An arginine on a strand, with leucines nearby and a tyrosine-bearing loop further along the chain, marks this site on the DUF7352 domain-containing protein from Puppervirus. The binder is a 91-residue minibinder. All structures here, and all judgments of whether a change helps, harms or preserves binding, come from computation rather than measurement.

Target sequence, possibly one domain of the protein: MSNVILKYRALIAYDMPILSPGGRIVRWLSAAIQEPELPKLVTLWAEVEEEPQDAPGSAPDVTVLGRFTGAPLLGNEGAHIATVTSGGHTWHLFSPRDPEYHFVDPYRPSDSFRPTGFHKP

Starting binder: SLKLLSKKELKKALKKLDMEGLLEFIKVAVVKIIEAEEMIASGDDSDKTQSKLDAYKSVGKTLLRVENKGNPSKKELAKAFKAFLKVIDND

In silico complex, binder last:
Amino acid sequence: MSNVILKYRALIAYDMPILSPGGRIVRWLSAAIQEPELPKLVTLWAEVEEEPQDAPGSAPDVTVLGRFTGAPLLGNEGAHIATVTSGGHTWHLFSPRDPEYHFVDPYRPSDSFRPTGFHKP
Amino acid sequence: SLKLLSKKELKKALKKLDMEGLLEFIKVAVVKIIEAEEMIASGDDSDKTQSKLDAYKSVGKTLLRVENKGNPSKKELAKAFKAFLKVIDND
Repeated sequence: MSNVILKYRALIAYDMPILSPGGRIVRWLSAAIQEPELPKLVTLWAEVEEEPQDAPGSAPDVTVLGRFTGAPLLGNEGAHIATVTSGGHTWHLFSPRDPEYHFVDPYRPSDSFRPTGFHKP
Repeated sequence: SLKLLSKKELKKALKKLDMEGLLEFIKVAVVKIIEAEEMIASGDDSDKTQSKLDAYKSVGKTLLRVENKGNPSKKELAKAFKAFLKVIDND
């Protein structure tokens, strides 16, 4: 089966969960701000190996990393996806260096390592 | 300026259950999240403000998950819209 190009929307943040991707992200292609009035809402495009039709939702959520200009890198950044301008700020989007990096749900009580979950622009 | 649907207009979206309505819910969610983040950044970081942010992030994630599926059922749209409206009702 051939791969497809799919579109995803996410809120720009240091950890950006891409929810229900519908398949395995083979590679990220690009990203853009499509609604300038919604400065944190980014569109991303990826080449995707789609999940089986008889197992919808079987592909796990994935993470994209957002870094603004001037902030130090955290060291978990892999390949650069795109650079976008959002609300007067420039954000650099990366895939994680570890392909097994997964978004950790901030509301799980047993996750004592949880980030705060918001980013000040 | 951004035109957002009112709560009454969002409730009407339950009658159509389509991707156009989903976009309108996403727009409101994004604005509510930004407003709460701005309150926290300006020093209003109370438990109430943080709870509001967490609630809108949670239902916003649900809306985005449904959108990312690309062909959500009307049941999936209704569940996401109703969850969002509960957050609005408690705000």

The starting design, which is the first lead, meets the target mainly through helices 2 and 3. Each change is made on the current lead and compared with it.

The Glu37Ala + Ala41Gly variant is predicted to bind worse, and is dropped. Both positions lie on binder helix 2. Glu37 gives up its salt bridge to target Lys40, while position 41 has no lasting contact before or after. Glycine may also weaken the helix, so the cause could lie with either change.

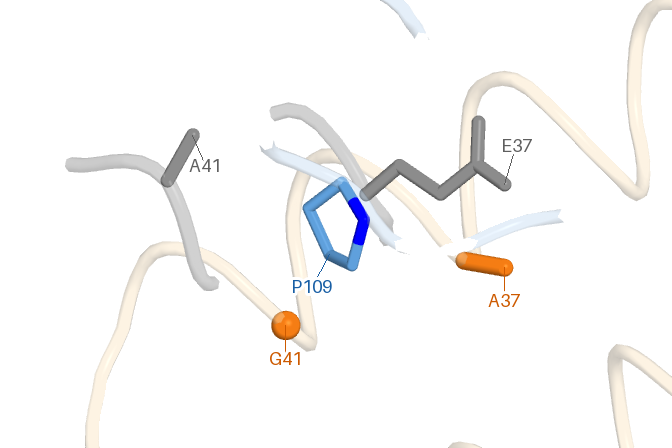
Glu37Ala + Ala41Gly near target Pro109, with the old binder overlaid on the new pose, old side chains in gray, new ones in orange and target residues in blue. Here and below, any dashes link polar atoms that lie close in one sampled model; some don't hold up in repeat predictions, and the text doesn't count them.

According to the structural model, Ala41Val + Lys61Glu leaves binding about the same, and the lead stands. Binder Val41 still does not engage the target. On helix 3, Glu61 rests against target Leu19 as the lysine did, suggesting that this contact depends on the side chain's carbon stem more than its charge.

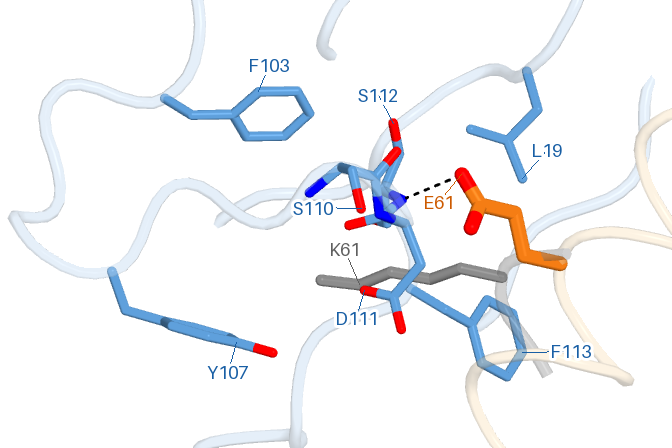
Lys61Glu with target Leu19, Phe103 and Tyr107.

With Asn68Trp, predicted binding falls sharply and the model finds no reliable placement for the binder, so the change is discarded. Asn68, on helix 3, touches target Tyr8 and hydrogen bonds to the backbone of target Arg9 and Leu19. A bulky indole probably cannot fit there or reproduce the small amide's bonding.

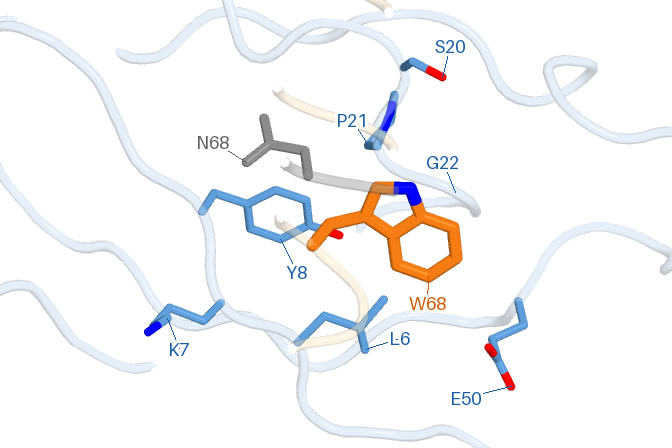
Asn68Trp with target Tyr8, Ser20 and Pro21.

The Lys57Leu variant is predicted to bind better and becomes the current lead. The helix 3 lysine had no stable partner, and the leucine only grazes target Leu11 as the binder resettles. A nonpolar residue plausibly suits that neighbor, though so faint a contact does not fully explain the gain.

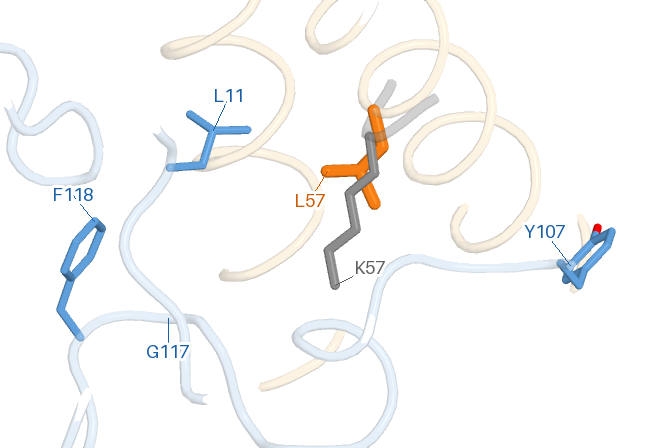
Lys57Leu with target Leu11, Tyr107 and Phe118.

In the model, Glu37Asp leaves binding roughly unaffected, and it is not kept. In the current lead, binder Glu37 pairs with target Lys40 and hydrogen bonds to target Thr116. The shorter aspartate holds neither, but the binder moves and brings its Val30 and Ile33 against target Leu11. The salt bridge appears dispensable here.

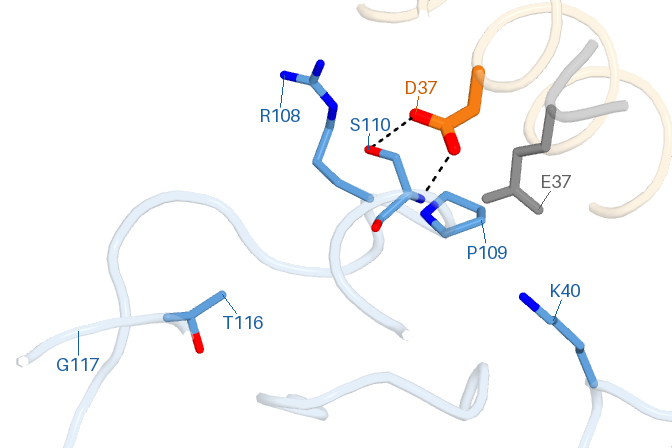
Glu37Asp with target Lys40, Pro109 and Thr116.

For Leu2Ser, the predicted direction is downward, and the leucine stays. From the binder's N-terminal loop, Leu2 lies against target Glu37 and Leu38. Serine, small and polar, keeps neither contact, which suggests that nonpolar bulk is useful here.

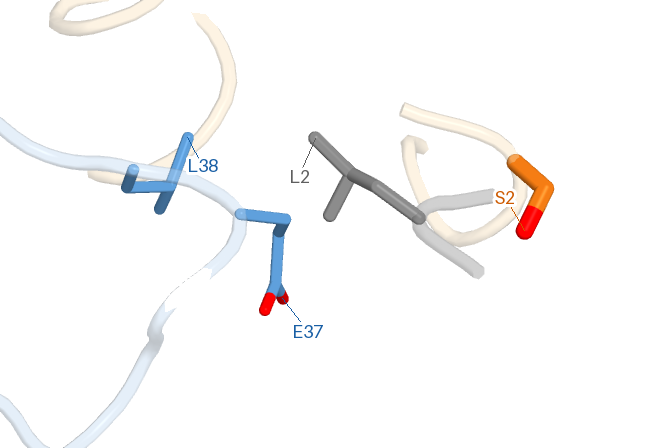
Leu2Ser with target Glu37 and Leu38.

The Ile34Leu + Glu37Ile variant is expected to bind no differently, leaving the lead unchanged. Helix 2 finds new partners: position 34 trades target Pro39, Lys40 and Phe118 for Leu11, and position 37 trades target Lys40 and Thr116 for Tyr107. Binder Lys27 also gains a salt bridge to target Glu35. Gains and losses seem to balance.

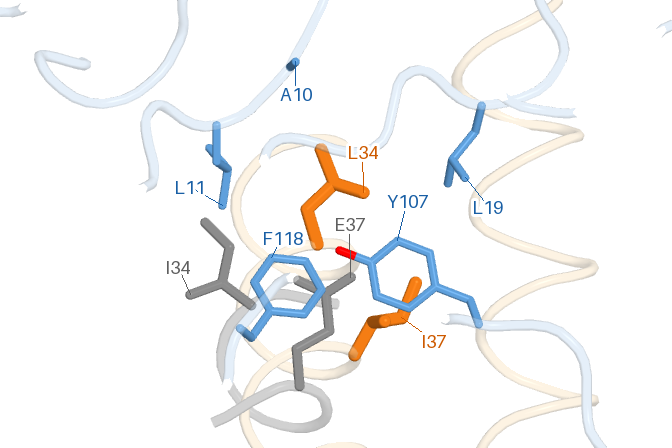
Ile34Leu + Glu37Ile with target Leu11, Tyr107 and Phe118, the old binder overlaid on the new pose.

According to the model, Leu2Lys decreases binding, so it is set aside. The lysine only brushes target Glu37, forms no salt bridge with it and loses target Leu38. As with serine, the likely cost is the lost hydrophobic contact.

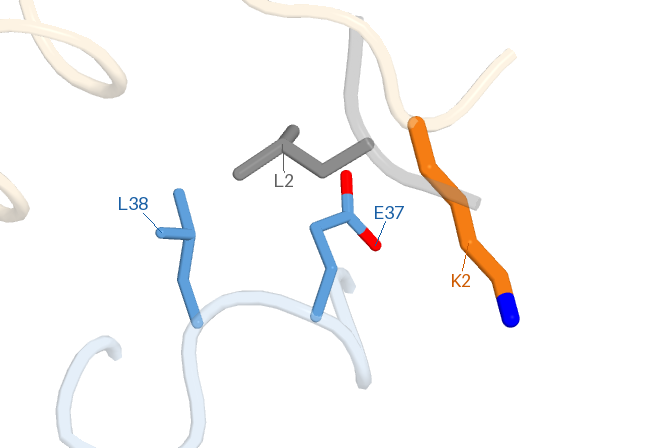
Leu2Lys with target Glu37 and Leu38.

Predicted binding holds about level with Ile26Val + Lys27Gln, and the pair is not adopted. On helix 2, position 26 remains at the fringe of the interface, and Gln27 leans on target Leu38 as the lysine did. Binder Arg65 loses its links to target Ser20 and Asp61 without an evident net penalty.

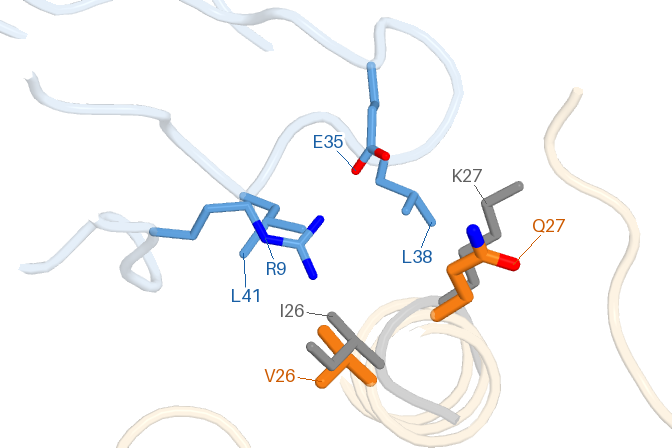
Ile26Val + Lys27Gln with target Arg9, Glu35, Leu38 and Leu41.

The Ile34Arg + Glu37Gln variant is predicted to bind worse and is dropped. Binder Arg34 abandons target Pro39, Lys40 and Phe118, while Gln37 makes only glancing contact with target Tyr107. Since position 37 has tolerated other substitutions, a charge placed in this largely nonpolar pocket by Arg34 is the likelier cause, though it is not tested alone.

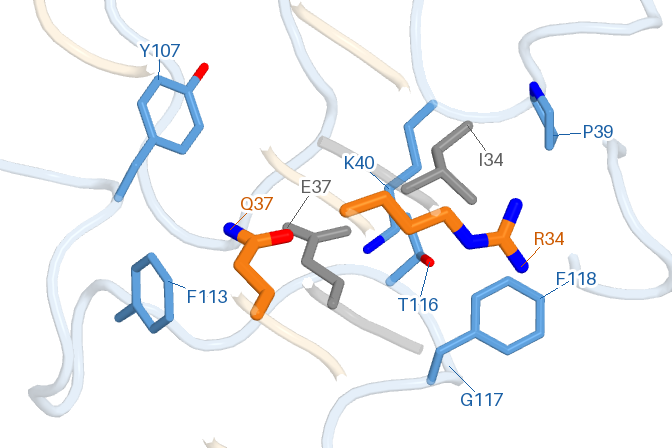
Ile34Arg + Glu37Gln with target Pro39, Lys40, Tyr107 and Phe118.

In the model, Leu64Phe + Arg65Lys lowers binding, and the lead stands. On helix 3, Phe64 keeps target Leu11 and reaches target Leu41, but leaves Arg9 and Ala10. Lys65 still touches target Ser20 but loses the hydrogen bond to it, the contact with Leu19 and the salt bridge to Asp61. Binder Asn68 also loses its bond to the target Arg9 backbone, so the pair may disturb this whole stretch of helix.

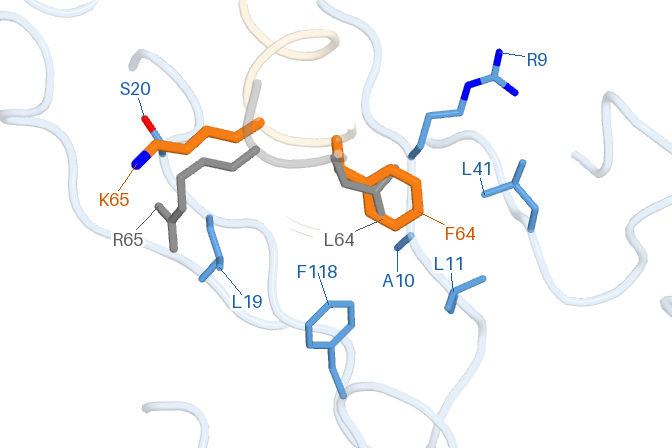
Leu64Phe + Arg65Lys with target Arg9, Ala10, Leu11, Leu19 and Ser20.

For Lys27Arg + Glu67Lys, the prediction is a steep decline with no dependable binding geometry, and the pair is discarded. Previously, binder Lys27 touched target Leu38, and Glu67 on helix 3 formed a salt bridge with target Arg9. Reversing that charge would put two positive groups together, a plausible cause, although Arg27 may contribute.

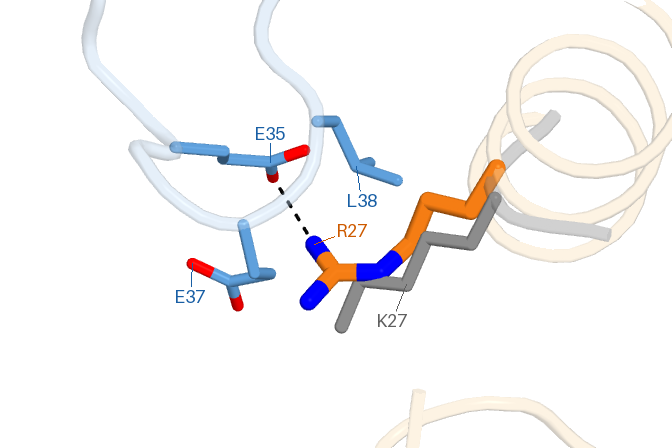
Lys27Arg with target Glu35, Glu37 and Leu38.

The Ala41Leu + Lys61Arg variant is predicted to bind better and becomes the current lead. Binder position 41 goes from skimming target His119 to resting on Phe118. Arg61 leaves target Leu19 for Pro17 and Phe103, and forms a salt bridge with target Asp105. Both larger side chains reach new surface as the binder moves, so neither can be credited alone.

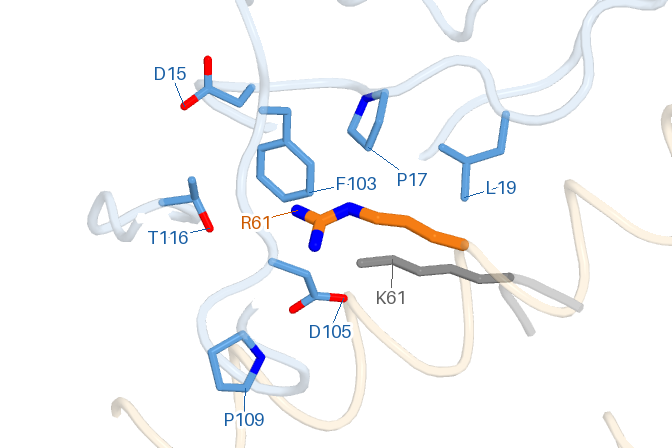
Lys61Arg with target Pro17, Leu19, Phe103 and Asp105.

According to the model, Leu23Gln increases binding, and it is carried forward. The helix 2 leucine made only slight contact with target Arg9 and Leu38, whereas the glutamine hydrogen bonds to Arg9. An amide is a natural partner for a guanidinium group, which probably explains the gain. Binder Asn68 also settles against target Tyr8.

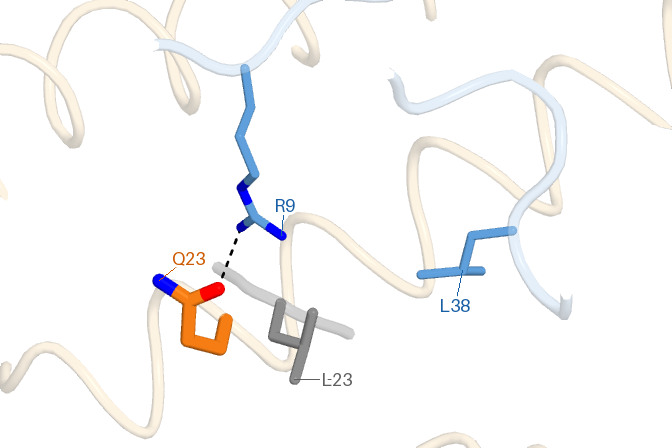
Leu23Gln with target Arg9 and Leu38.

With Ile33Val + Leu57Val, predicted binding rises, making this the current lead. On helix 2, position 33 moves from target Leu11 and Lys40 to Tyr107, and on helix 3, Val57 keeps target Leu11 while adding Tyr107. Binder Glu37 gains a hydrogen bond to the same tyrosine, and binder Leu41 meets target Phe113. Together, the smaller side chains may make room for the tyrosine ring.

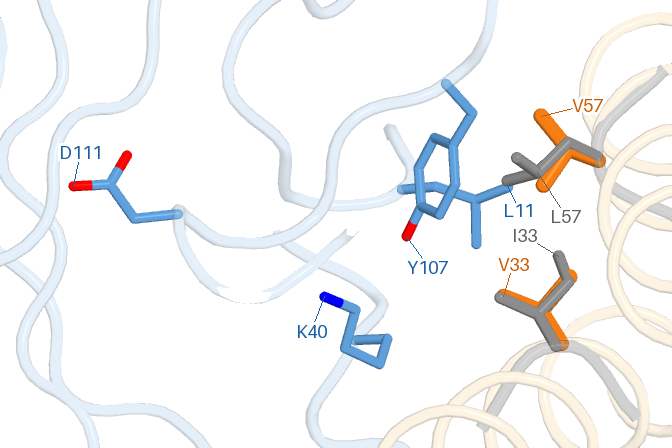
Ile33Val + Leu57Val with target Leu11, Lys40 and Tyr107.

The Leu53Met + Arg65Trp variant is predicted to bind worse and is not kept. On helix 3, Met53 loses the leucine's contact with target Tyr107, and binder Glu37 and Val57 lose their hold on that residue too. Trp65 still touches target Leu19 and hydrogen bonds to Ser20, but binder Asn68 loses its bond to the Leu19 backbone. Either change could be responsible.

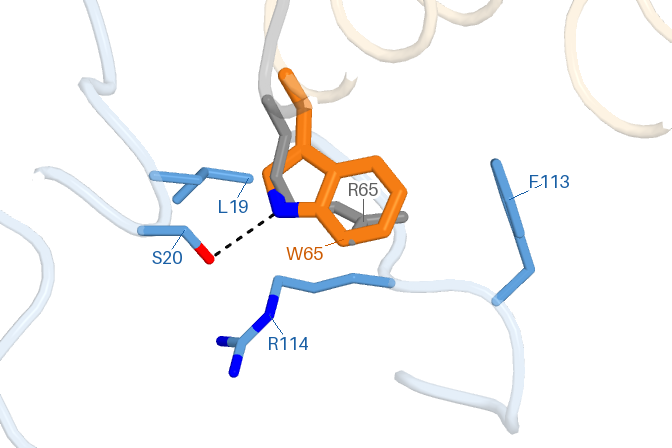
Arg65Trp with target Leu19 and Ser20.

The best design overall carries Leu23Gln + Ile33Val + Ala41Leu + Lys57Val + Lys61Arg. It is predicted to bind far better than the start, with a confidently modelled interface.

Final binder: SLKLLSKKELKKALKKLDMEGLQEFIKVAVVKVIEAEEMILSGDDSDKTQSKLDAYVSVGRTLLRVENKGNPSKKELAKAFKAFLKVIDND

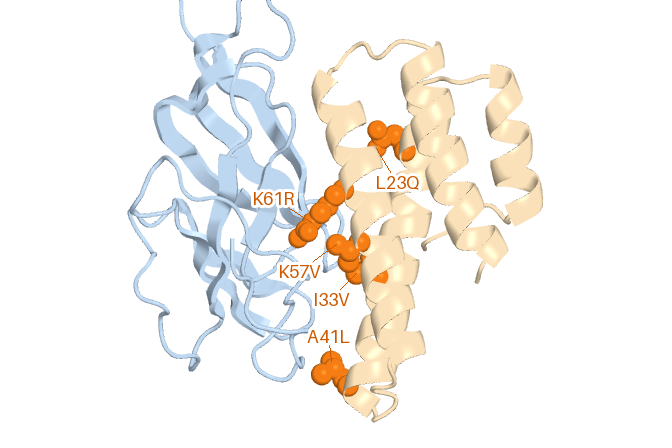
The final complex, with the target in pale blue, the binder in pale orange and side chains that differ from the start as orange spheres.

The predictions favor a nonpolar center with well-placed polar partners around it. On the binder, Val30, Val33, Leu53 and Val57 cover target Leu11 and Tyr107 between them, Ile34 meets target Pro39 and Lys40, Ile40 and Leu41 meet target Phe113, and Leu2 covers target Leu38. Target Arg9 is well served by an amide at binder position 23, leucine at 64 and an acid at 67. Binder Asn68 and Arg61 bond to the target backbone in the final model, while position 37 is comparatively forgiving.

The predictions argue against serine or lysine at binder position 2 and tryptophan at 68. On the weaker evidence of paired changes, they also disfavor arginine at 34, lysine at 67, glycine at 41, and substitutions at 53, 64 and 65 that may loosen the contacts with target Tyr107 or the backbone bonds of binder Asn68.